# Mutations in a minibinder against a pentapeptide repeat protein

The target was a pentapeptide repeat-containing protein from the Chryseobacterium group.

Target sequence: MNYFSDQKFTKISTEKLEKADYENCIFTECNFANQDLSDFKFSDCDFKDCDFSNAKIHQTAFRDVVFKNCKMIGLSFDDAHSFNISFKFEGCLLNHSSFYQLDIRKTVFKNCSLQEVDFTEANLSNSFFDDSNLTNAVFDRTILDQANLKNAINFSIDPSKNQLKKTKFAKDNLSGLLDQLQIIIE

Starting binder sequence: MTNREFAEILAERAEELLADNPEALAHAKERIGYLTDPNGPYGSPPDAPITYRPFRDFAHDLKRGMPSEPIADFARIARIVYIEAKEADQ

The predicted pose of the binder on its target:
Amino acid sequence: MNYFSDQKFTKISTEKLEKADYENCIFTECNFANQDLSDFKFSDCDFKDCDFSNAKIHQTAFRDVVFKNCKMIGLSFDDAHSFNISFKFEGCLLNHSSFYQLDIRKTVFKNCSLQEVDFTEANLSNSFFDDSNLTNAVFDRTILDQANLKNAINFSIDPSKNQLKKTKFAKDNLSGLLDQLQIIIE
Amino acid sequence: MTNREFAEILAERAEELLADNPEALAHAKERIGYLTDPNGPYGSPPDAPITYRPFRDFAHDLKRGMPSEPIADFARIARIVYIEAKEADQ
């Protein structure tokens, strides 16, 4: 497998990108939408203003990868190579993506749209959701121990179905733990 | 889009994608059948609009029941169909 390091790729379409190991590379304004990224490996890479929507990421490796302002609609991260997976997301549109059963402890979601994201059976221990929109995101048998949801928006998490040991909430967003009760909070 | 219409589209895609995989095709068809069974695991009446949680459970059942690259790829295609159907309703 080919290897590339310390390179910058700008406005590249997938046809121009070889299946390879990429280390310490920067991808800016690249279009990967609806493309096959299977078996690519990305380590210490930054993606800025890229589009990954509906990409096939089967066995794609993501290690210490940062996504900034990326469109990432409908990604099945549960198909990615799970060993040493490590993400940070800033300003990303992740709607309809899946992290089903994935160990993504310490993941940062900052200012992201996470609408209808599937976190079923994911390990999100010590993760962060600052300024992120969790409308209709699914938490079911999810481990959120020590996760920080103080500044998370519109979450709905049933405490009887999820692990919330030492999970941080703001006093004014505790209503998201009560939606299953169908009470009125005024 | 109704659950019936969605299931019909997915059945067509399954035949195309999984033609060389008879066991995977049979597995996919069984799970597609649950999308229109109101008494099934997803509670999905055929004439009701598609919604996210039945689709999520369908995708989980597909992958959990037969973990393989062809099934994962079919599930990915199904998600694209779901997203496009939801966007077309706006």
């Amino acid at each position: 497998m080919n290897y590339f390091s310390d390179q910058k790729f700008t406005k590249i379409s997938t046809e121009k990108l070889e299946k390879a190991d990429y280390e310490n590379c920067i991808f800016t304004e690249c279009n990967f939408a609806n493309q096959d990224l299977s078996d690519f490996k990305f380590s210490d890479c930054d993606f800025k203003d890229c589009d990954f929507s509906n990409a096939k990421i089967h066995q794609t490796a993501f290690r210490d990868v940062v996504f900034k302002n990326c469109k990432m609609i409908g990604l099945s991260f549960d198909d990615a190579h799970s060993f040493n997976i490590s993400f940070k997301f800033e300003g990303c549109l992740l709607n309809h993506s899946s992290f089903y059963q994935l160990d993504i402890r310490k993941t940062v979601f900052k200012n992201c749209s996470l609408q209808e994201v599937d976190f079923t059976e994911a390990n999100l221990s010590n993760s962060f959701f600052d300024d992120s929109n969790l409308t209709n995101a699914v938490f079911d048998r999810t481990i959120l121990d020590q996760a920080n949801l103080k500044n998370a928006i519109n979450f709905s998490i049933d405490p009887s179905k999820n692990q919330l040991k030492k999970t941080k909430f703001a006093k004014d967003n505790l209503s998201g733990l009560l939606d299953q009760l169908q009470i009125i909070i005024e | 889009m109704t659950n019936r219409e969605f299931a019909e589209i997915l059945a067509e895609r399954a035949e195309e994608l999984l033609a060389d995989n008879p066991e995977a095709l049979a597995h996919a068809k069984e799970r597609i059948g649950y999308l229109t069974d109101p008494n099934g695991p997803y509670g999905s009446p055929p004439d009701a609009p598609i919604t996210y949680r039945p689709f999520r459970d369908f995708a989980h059942d597909l992958k959990r029941g037969m973990p393989s690259e062809p099934i994962a790829d079919f599930a990915r295609i199904a998600r694209i169909v779901y997203i496009e159907a939801k966007e077309a309703d706006q």

All structures and binding outcomes described here were computed, and none was measured.

1. The predicted affinity conferred by the binder mutations I80L and Y82E roughly equalled that of the starting sequence. Both positions lay in helix 4. Leucine at 80 rested against target N54 as isoleucine had, while glutamate at 82 gave up the tyrosine's marginal contact with target E116. Elsewhere, binder R76 gained a hydrogen bond to target N54, but binder E69 lost its salt bridge to target K56, and packing against target T120 and G74 lapsed. These changes may have been small or may have offset one another. The starting sequence remained the parent sequence, the best so far and the basis for the next design.

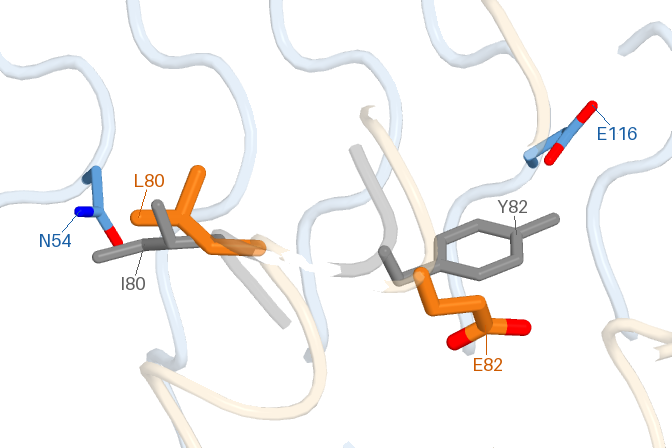
I80L and Y82E near target N54 and E116, with old side chains in gray, new ones in orange and target residues in blue. Throughout, dashed lines are the polar contacts of just the one model drawn; the text counts only contacts that most of the models share.

2. Here R64H and I80Y were examined. Modelled binding to the target was essentially unaffected by them. In helix 3, binder R64 had formed a hydrogen bond with target Y100, whereas the shorter histidine found no lasting partner. Tyrosine at 80 still lay against target N54, suggesting that this site had room for a ring. Binder R76 and R79 gained hydrogen bonds to target N54 and S76, respectively, which may have compensated for the lost bond and for reduced packing on target V138 and K56. Neither mutation was kept.

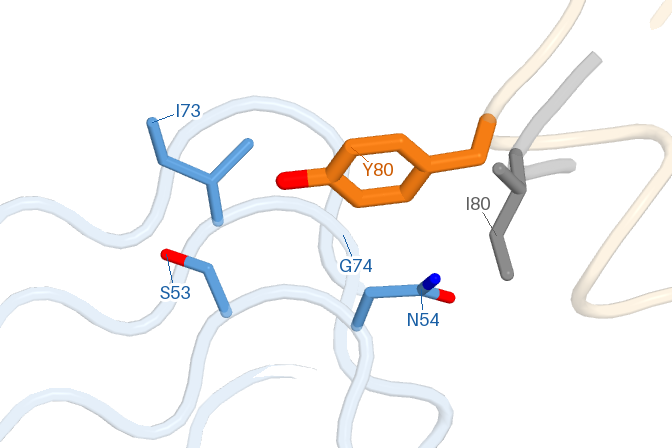
I80Y with target S53, N54, I73 and G74.

3. Y52F was evaluated next. This binder was predicted to bind far more strongly than the parent sequence. Binder Y52, in helix 3, had packed against target E116 and V138 and formed a hydrogen bond to the E116 backbone. Phenylalanine preserved the packing without that bond. No new contact explained the gain, but a partly buried hydroxyl must shed water, and its hydrogen bond may not have repaid that cost beside the nonpolar valine. Y52F entered the parent sequence.

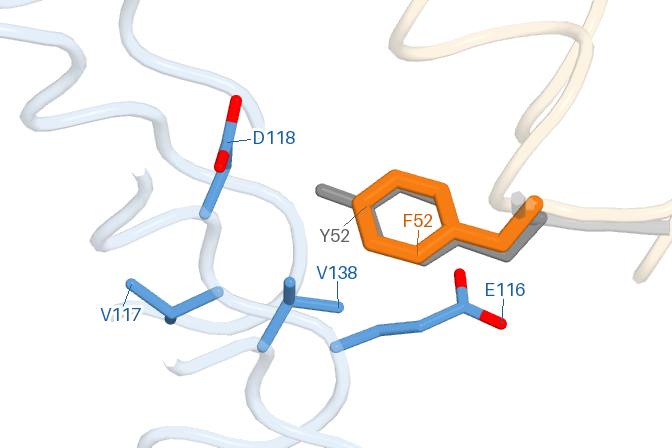
Y52F with target E116, V117, D118 and V138.

4. For the variant carrying I80P and I83T, the computed strength of binding shrank sharply. The new residues still met their target partners, N54 for proline and H96 for threonine. Earlier in helix 4, however, binder E69 stopped packing against target K56 and H58, and binder D73 against K56, although binder F52 gained contact with target V117 and D118. Proline lacks the amide hydrogen that a helix relies on, and threonine is a poor helix former, so a disturbed helix 4 was a plausible cause. The two effects were not separated, and both mutations were discarded.

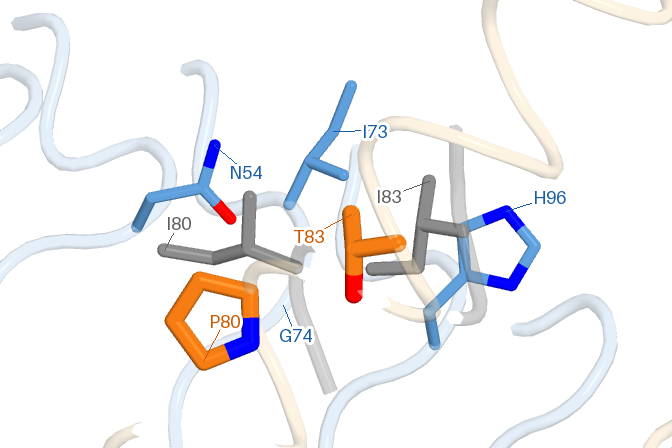
I80P and I83T with target N54, I73, G74 and H96.

5. The variant with G43K and E69R behaved in the prediction as an improved binder. Position 43, in a binder loop, made no stable target contact as either glycine or lysine. In helix 4, E69 had formed a salt bridge with target K56 and packed against K56 and H58. Arginine kept the H58 contact and paired with target D39 instead, while binder R76 now lay close to the like charge of K56. This patch offered partners of either sign, and the acidic one may have been better placed, although a contribution from G43K could not be excluded. Both mutations were carried forward.

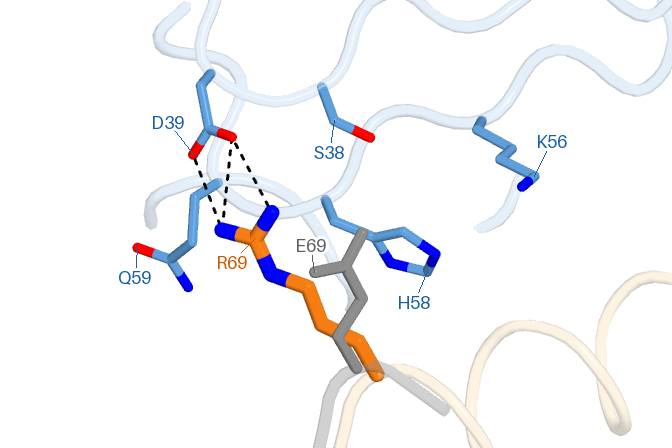
E69R with target S38, D39, K56, H58 and Q59.

6. The predicted affinity conferred by R64M trailed that of the parent sequence. Methionine lay against target Y100 but could not reproduce the hydrogen bond that arginine had donated to it. Nonpolar contact therefore seemed an inadequate substitute at this point on helix 3. Histidine had lost the same bond without a net penalty in design 2, but there a second mutation and new bonds elsewhere could have masked the cost. R64 was retained.

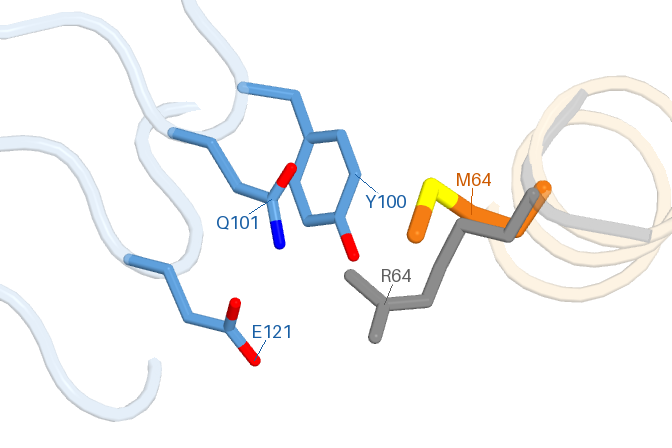
R64M with target Y100, Q101 and E121.

7. Here A59N was examined. Computed binding to the target was enhanced by it. Neither alanine nor asparagine at this helix 3 position made a persistent contact with the target, so the contacts did not explain the result. An indirect effect on neighbouring interface residues, such as binder H60, was possible. A59N joined the parent sequence.

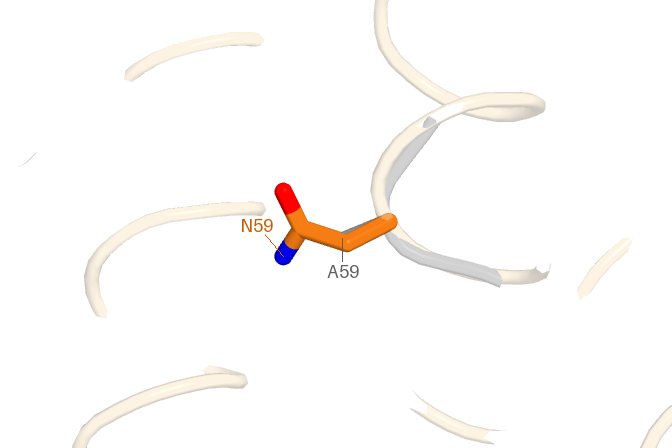
A59N in the binder, with no target residue near enough to be drawn.

8. P49L was evaluated. This binder was expected to bind far more weakly than the parent sequence. P49 lay in the loop before helix 3 and had no stable contact with the target. The leucine variant could not be placed on the target reliably, so its contacts were unknown. Because proline restricts backbone rotation, it may have held the loop in a shape that presented the nearby binder F52 to the target. The mutation was dropped.

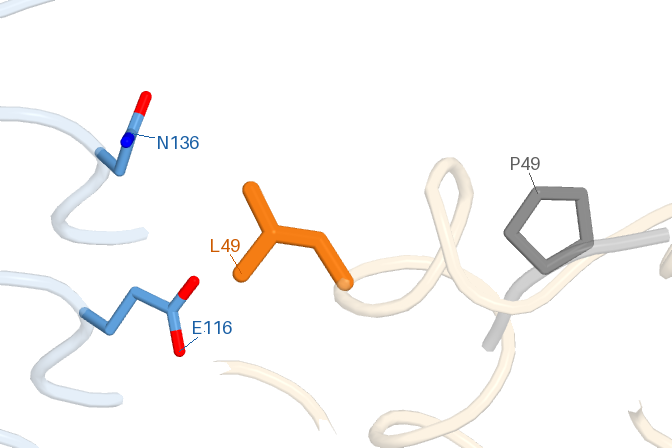
P49L with target E116 and N136, the variant superimposed on the earlier design's pose.

9. For the A48D variant, the predicted strength of binding fell steeply. Neither the old nor the new loop residue engaged the target steadily, yet the binder shifted its position, and its R53 lost contact with target V138. The added carboxylate may have altered the loop or been unfavorable near target E116. Together with design 8, this suggested that a loop could matter greatly without holding the target directly. A48 was retained.

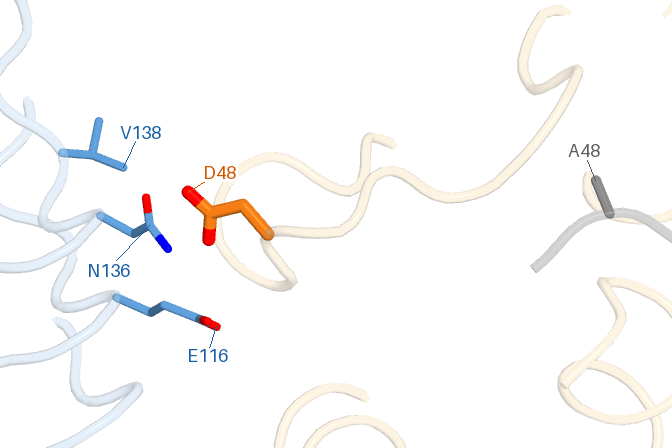
A48D with target E116, N136 and V138, the old binder superimposed on the new pose.

10. Variant D73Q behaved in the model as a severely compromised binder. Binder D73, in helix 4, had packed against target K56 and formed a salt bridge with it, whereas the neutral glutamine only grazed the lysine. The negative charge was probably especially valuable in this parent sequence, since E69R had removed the lysine's other acidic partner and the positive binder R76 lay close by. Aspartate was kept.

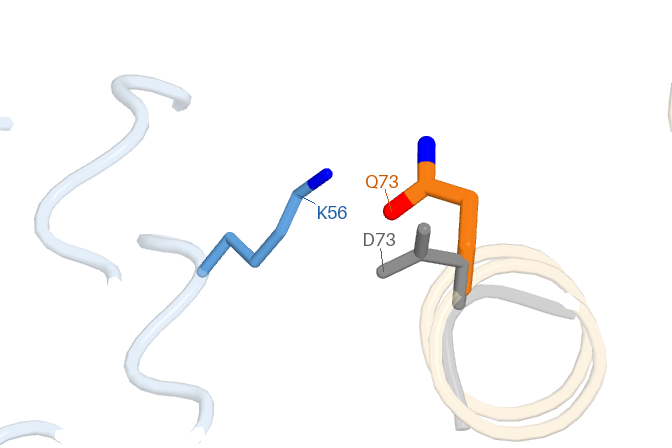
D73Q with target K56.

11. The computed affinity conferred by F52Y and K86D fell short of that of the parent sequence. Binder F52 had packed against target E116, D118 and V138, and the restored tyrosine kept only V138. In helix 4, K86 had just brushed target E116, and aspartate now placed a like charge beside it. Binder Y82 lost its hydrogen bond to E116, and binder R53 and R79 lost contacts with target V138 and S76, although binder R64 regained its bond to target Y100. Design 3 pointed to the tyrosine as a liability, but charge repulsion could also have contributed. Neither mutation was adopted.

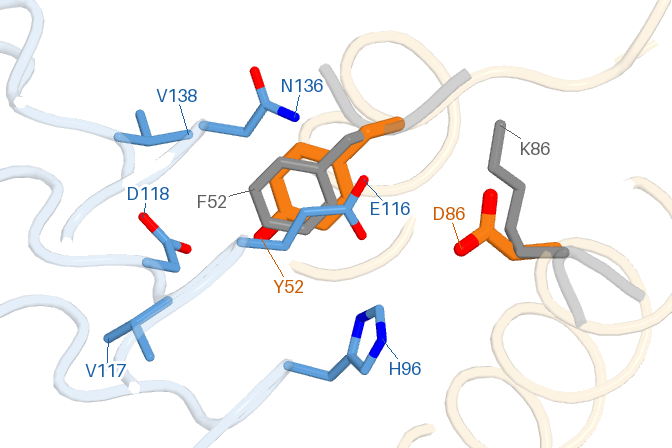
F52Y and K86D with target H96, E116, V117, D118, N136 and V138.

12. Here R56E was examined. Predicted binding to the target was diminished by it. Binder R56, in helix 3, had lain across target D118 and V138, with a hydrogen bond to T120 and a salt bridge to D140. Glutamate kept only the packing against D118 and brought its own negative charge close to that carboxylate. Binder D73 also ceased to pack against target K56. Repulsion from the acidic patch, along with the lost V138 contact, was a likely explanation. The parent sequence was unchanged.

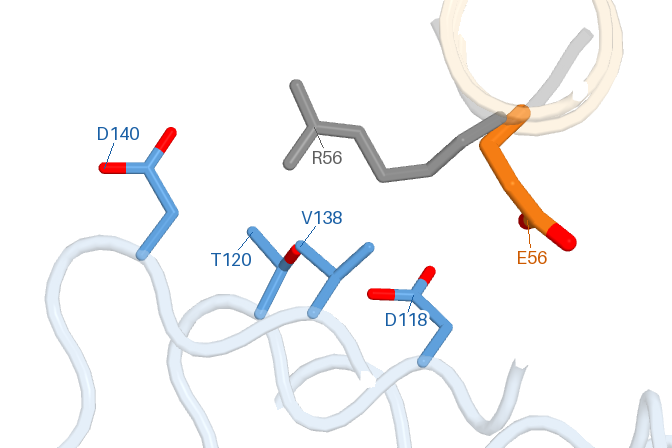
R56E with target D118, T120, V138 and D140.

13. R56I was evaluated. This binder was predicted to bind more strongly than the parent sequence. Isoleucine preserved the packing against target D118 and V138 while giving up the arginine's polar bonds to T120 and D140. Binder R53 also lost its contact with V138. Set beside design 12, this suggested that position 56 chiefly needed to cover the surface without repelling it. A compact hydrocarbon could do so without the cost of ordering and dehydrating a long, charged side chain. R56I was carried forward.

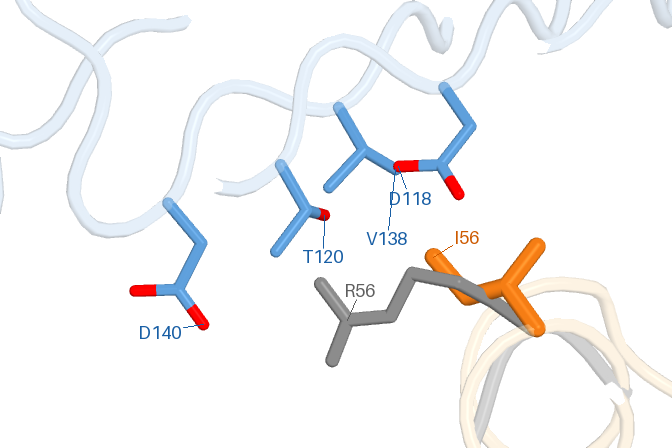
R56I with target D118, T120, V138 and D140.

14. For the I83Y variant, the modelled strength of binding persisted at about the level of the parent sequence. Binder I83 had rested on target I73 and H96. Tyrosine kept both, reached G74 and N54, and formed a hydrogen bond with N54, while binder E87 gained one to target H96. The broader contact brought no evident benefit, perhaps because the new bonds merely replaced bonds to water. Isoleucine stayed.

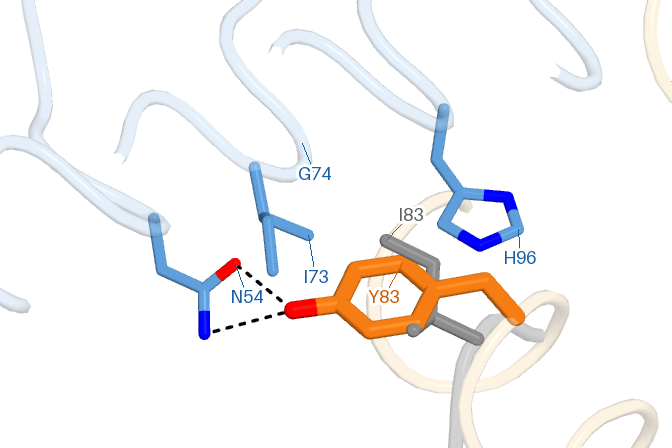
I83Y with target N54, I73, G74 and H96.

15. The variant with R76K and I83L behaved as a much poorer binder in the prediction. Lysine at 76, in helix 4, preserved the arginine's hydrogen bond to the backbone of target N54 and its packing on K56. It also touched target A55 and no longer held its charge close to K56. Leucine at 83 kept target H96 but lost I73. That loss was a possible cause, since the tolerated tyrosine of design 14 had retained I73, but the contacts hardly accounted for so large a decline, and neither mutation was tested alone. Both were rejected.

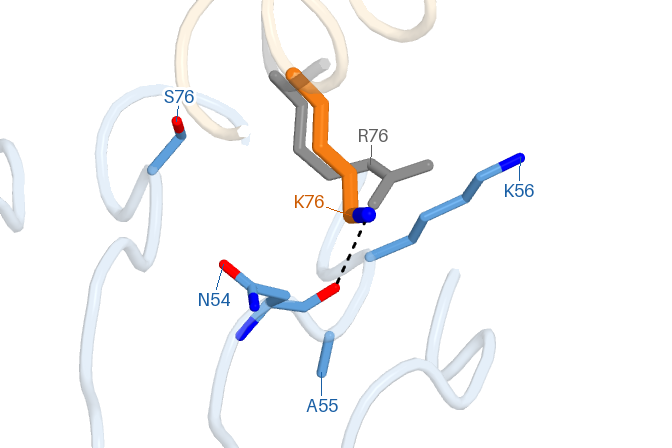
R76K with target N54, A55, K56 and S76.

16. The predicted affinity conferred by R76Y approximately matched that of the parent sequence. Tyrosine also bonded to the backbone of target N54 and lay against K56, and it removed the close approach of positive charges. Binder R69 exchanged target D39 for D36, binder R64 gained a salt bridge to target E121, and binder F52 added packing on target D118. Position 76 thus appeared not to need a charge, at least when a large side chain supplied the hydrogen bond and packing. R76 was retained.

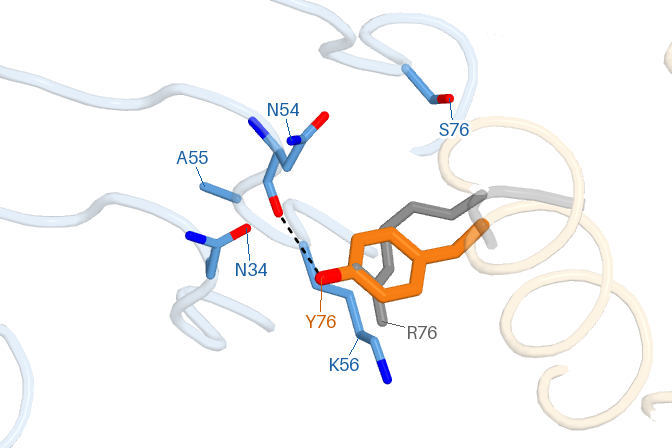
R76Y with target N34, N54, A55, K56 and S76.

The best sequence overall was that of design 13, which carried G43K, Y52F, R56I, A59N and E69R. It was predicted to bind far more strongly than the starting sequence, and its interface was modelled with confidence.

Final binder sequence: MTNREFAEILAERAEELLADNPEALAHAKERIGYLTDPNGPYKSPPDAPITFRPFIDFNHDLKRGMPSRPIADFARIARIVYIEAKEADQ

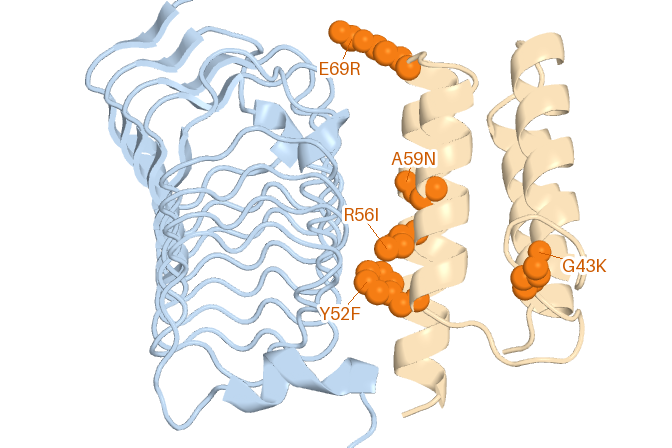
The whole final complex, with the target in pale blue, the binder in pale orange and the side chains that differ from the start as orange spheres.

The predictions favored a binder that laid helices 3 and 4 across a surface formed mostly by target loops. On helix 3, they favored nonpolar side chains over target V138 and its neighbours E116 and D118, namely phenylalanine at 52 and isoleucine at 56, even at the expense of polar bonds. Arginine at 64, able to form a hydrogen bond with target Y100, was preferred to methionine. In the final model, binder R53 paired with target D140, binder H60 with target D118, and binder K63 with target D78 and D79, although these positions were never varied.

On helix 4, the predictions favored an acid at 73 for target K56. Arginine at 69, facing target D39, was favored in combination with G43K. Position 76 accepted arginine or tyrosine bonded to the backbone of target N54, and position 83 accepted isoleucine or tyrosine covering target I73 and H96. Position 80, against N54, tolerated leucine or tyrosine in double mutants. Binder R79 and Y82 completed the interface with hydrogen bonds to the target H96 backbone and to E116, respectively.

The predictions disfavored tyrosine at 52, an acid at 56, loss of the charge at 73, and the loop mutations A48D and P49L. I80P with I83T, R76K with I83L, and K86D with F52Y were disfavored as pairs. Across the series, added contacts were an unreliable guide to predicted affinity, which appeared to depend more on nonpolar cover for target V138, an acidic partner for target K56 and an undisturbed loop leading into binder helix 3.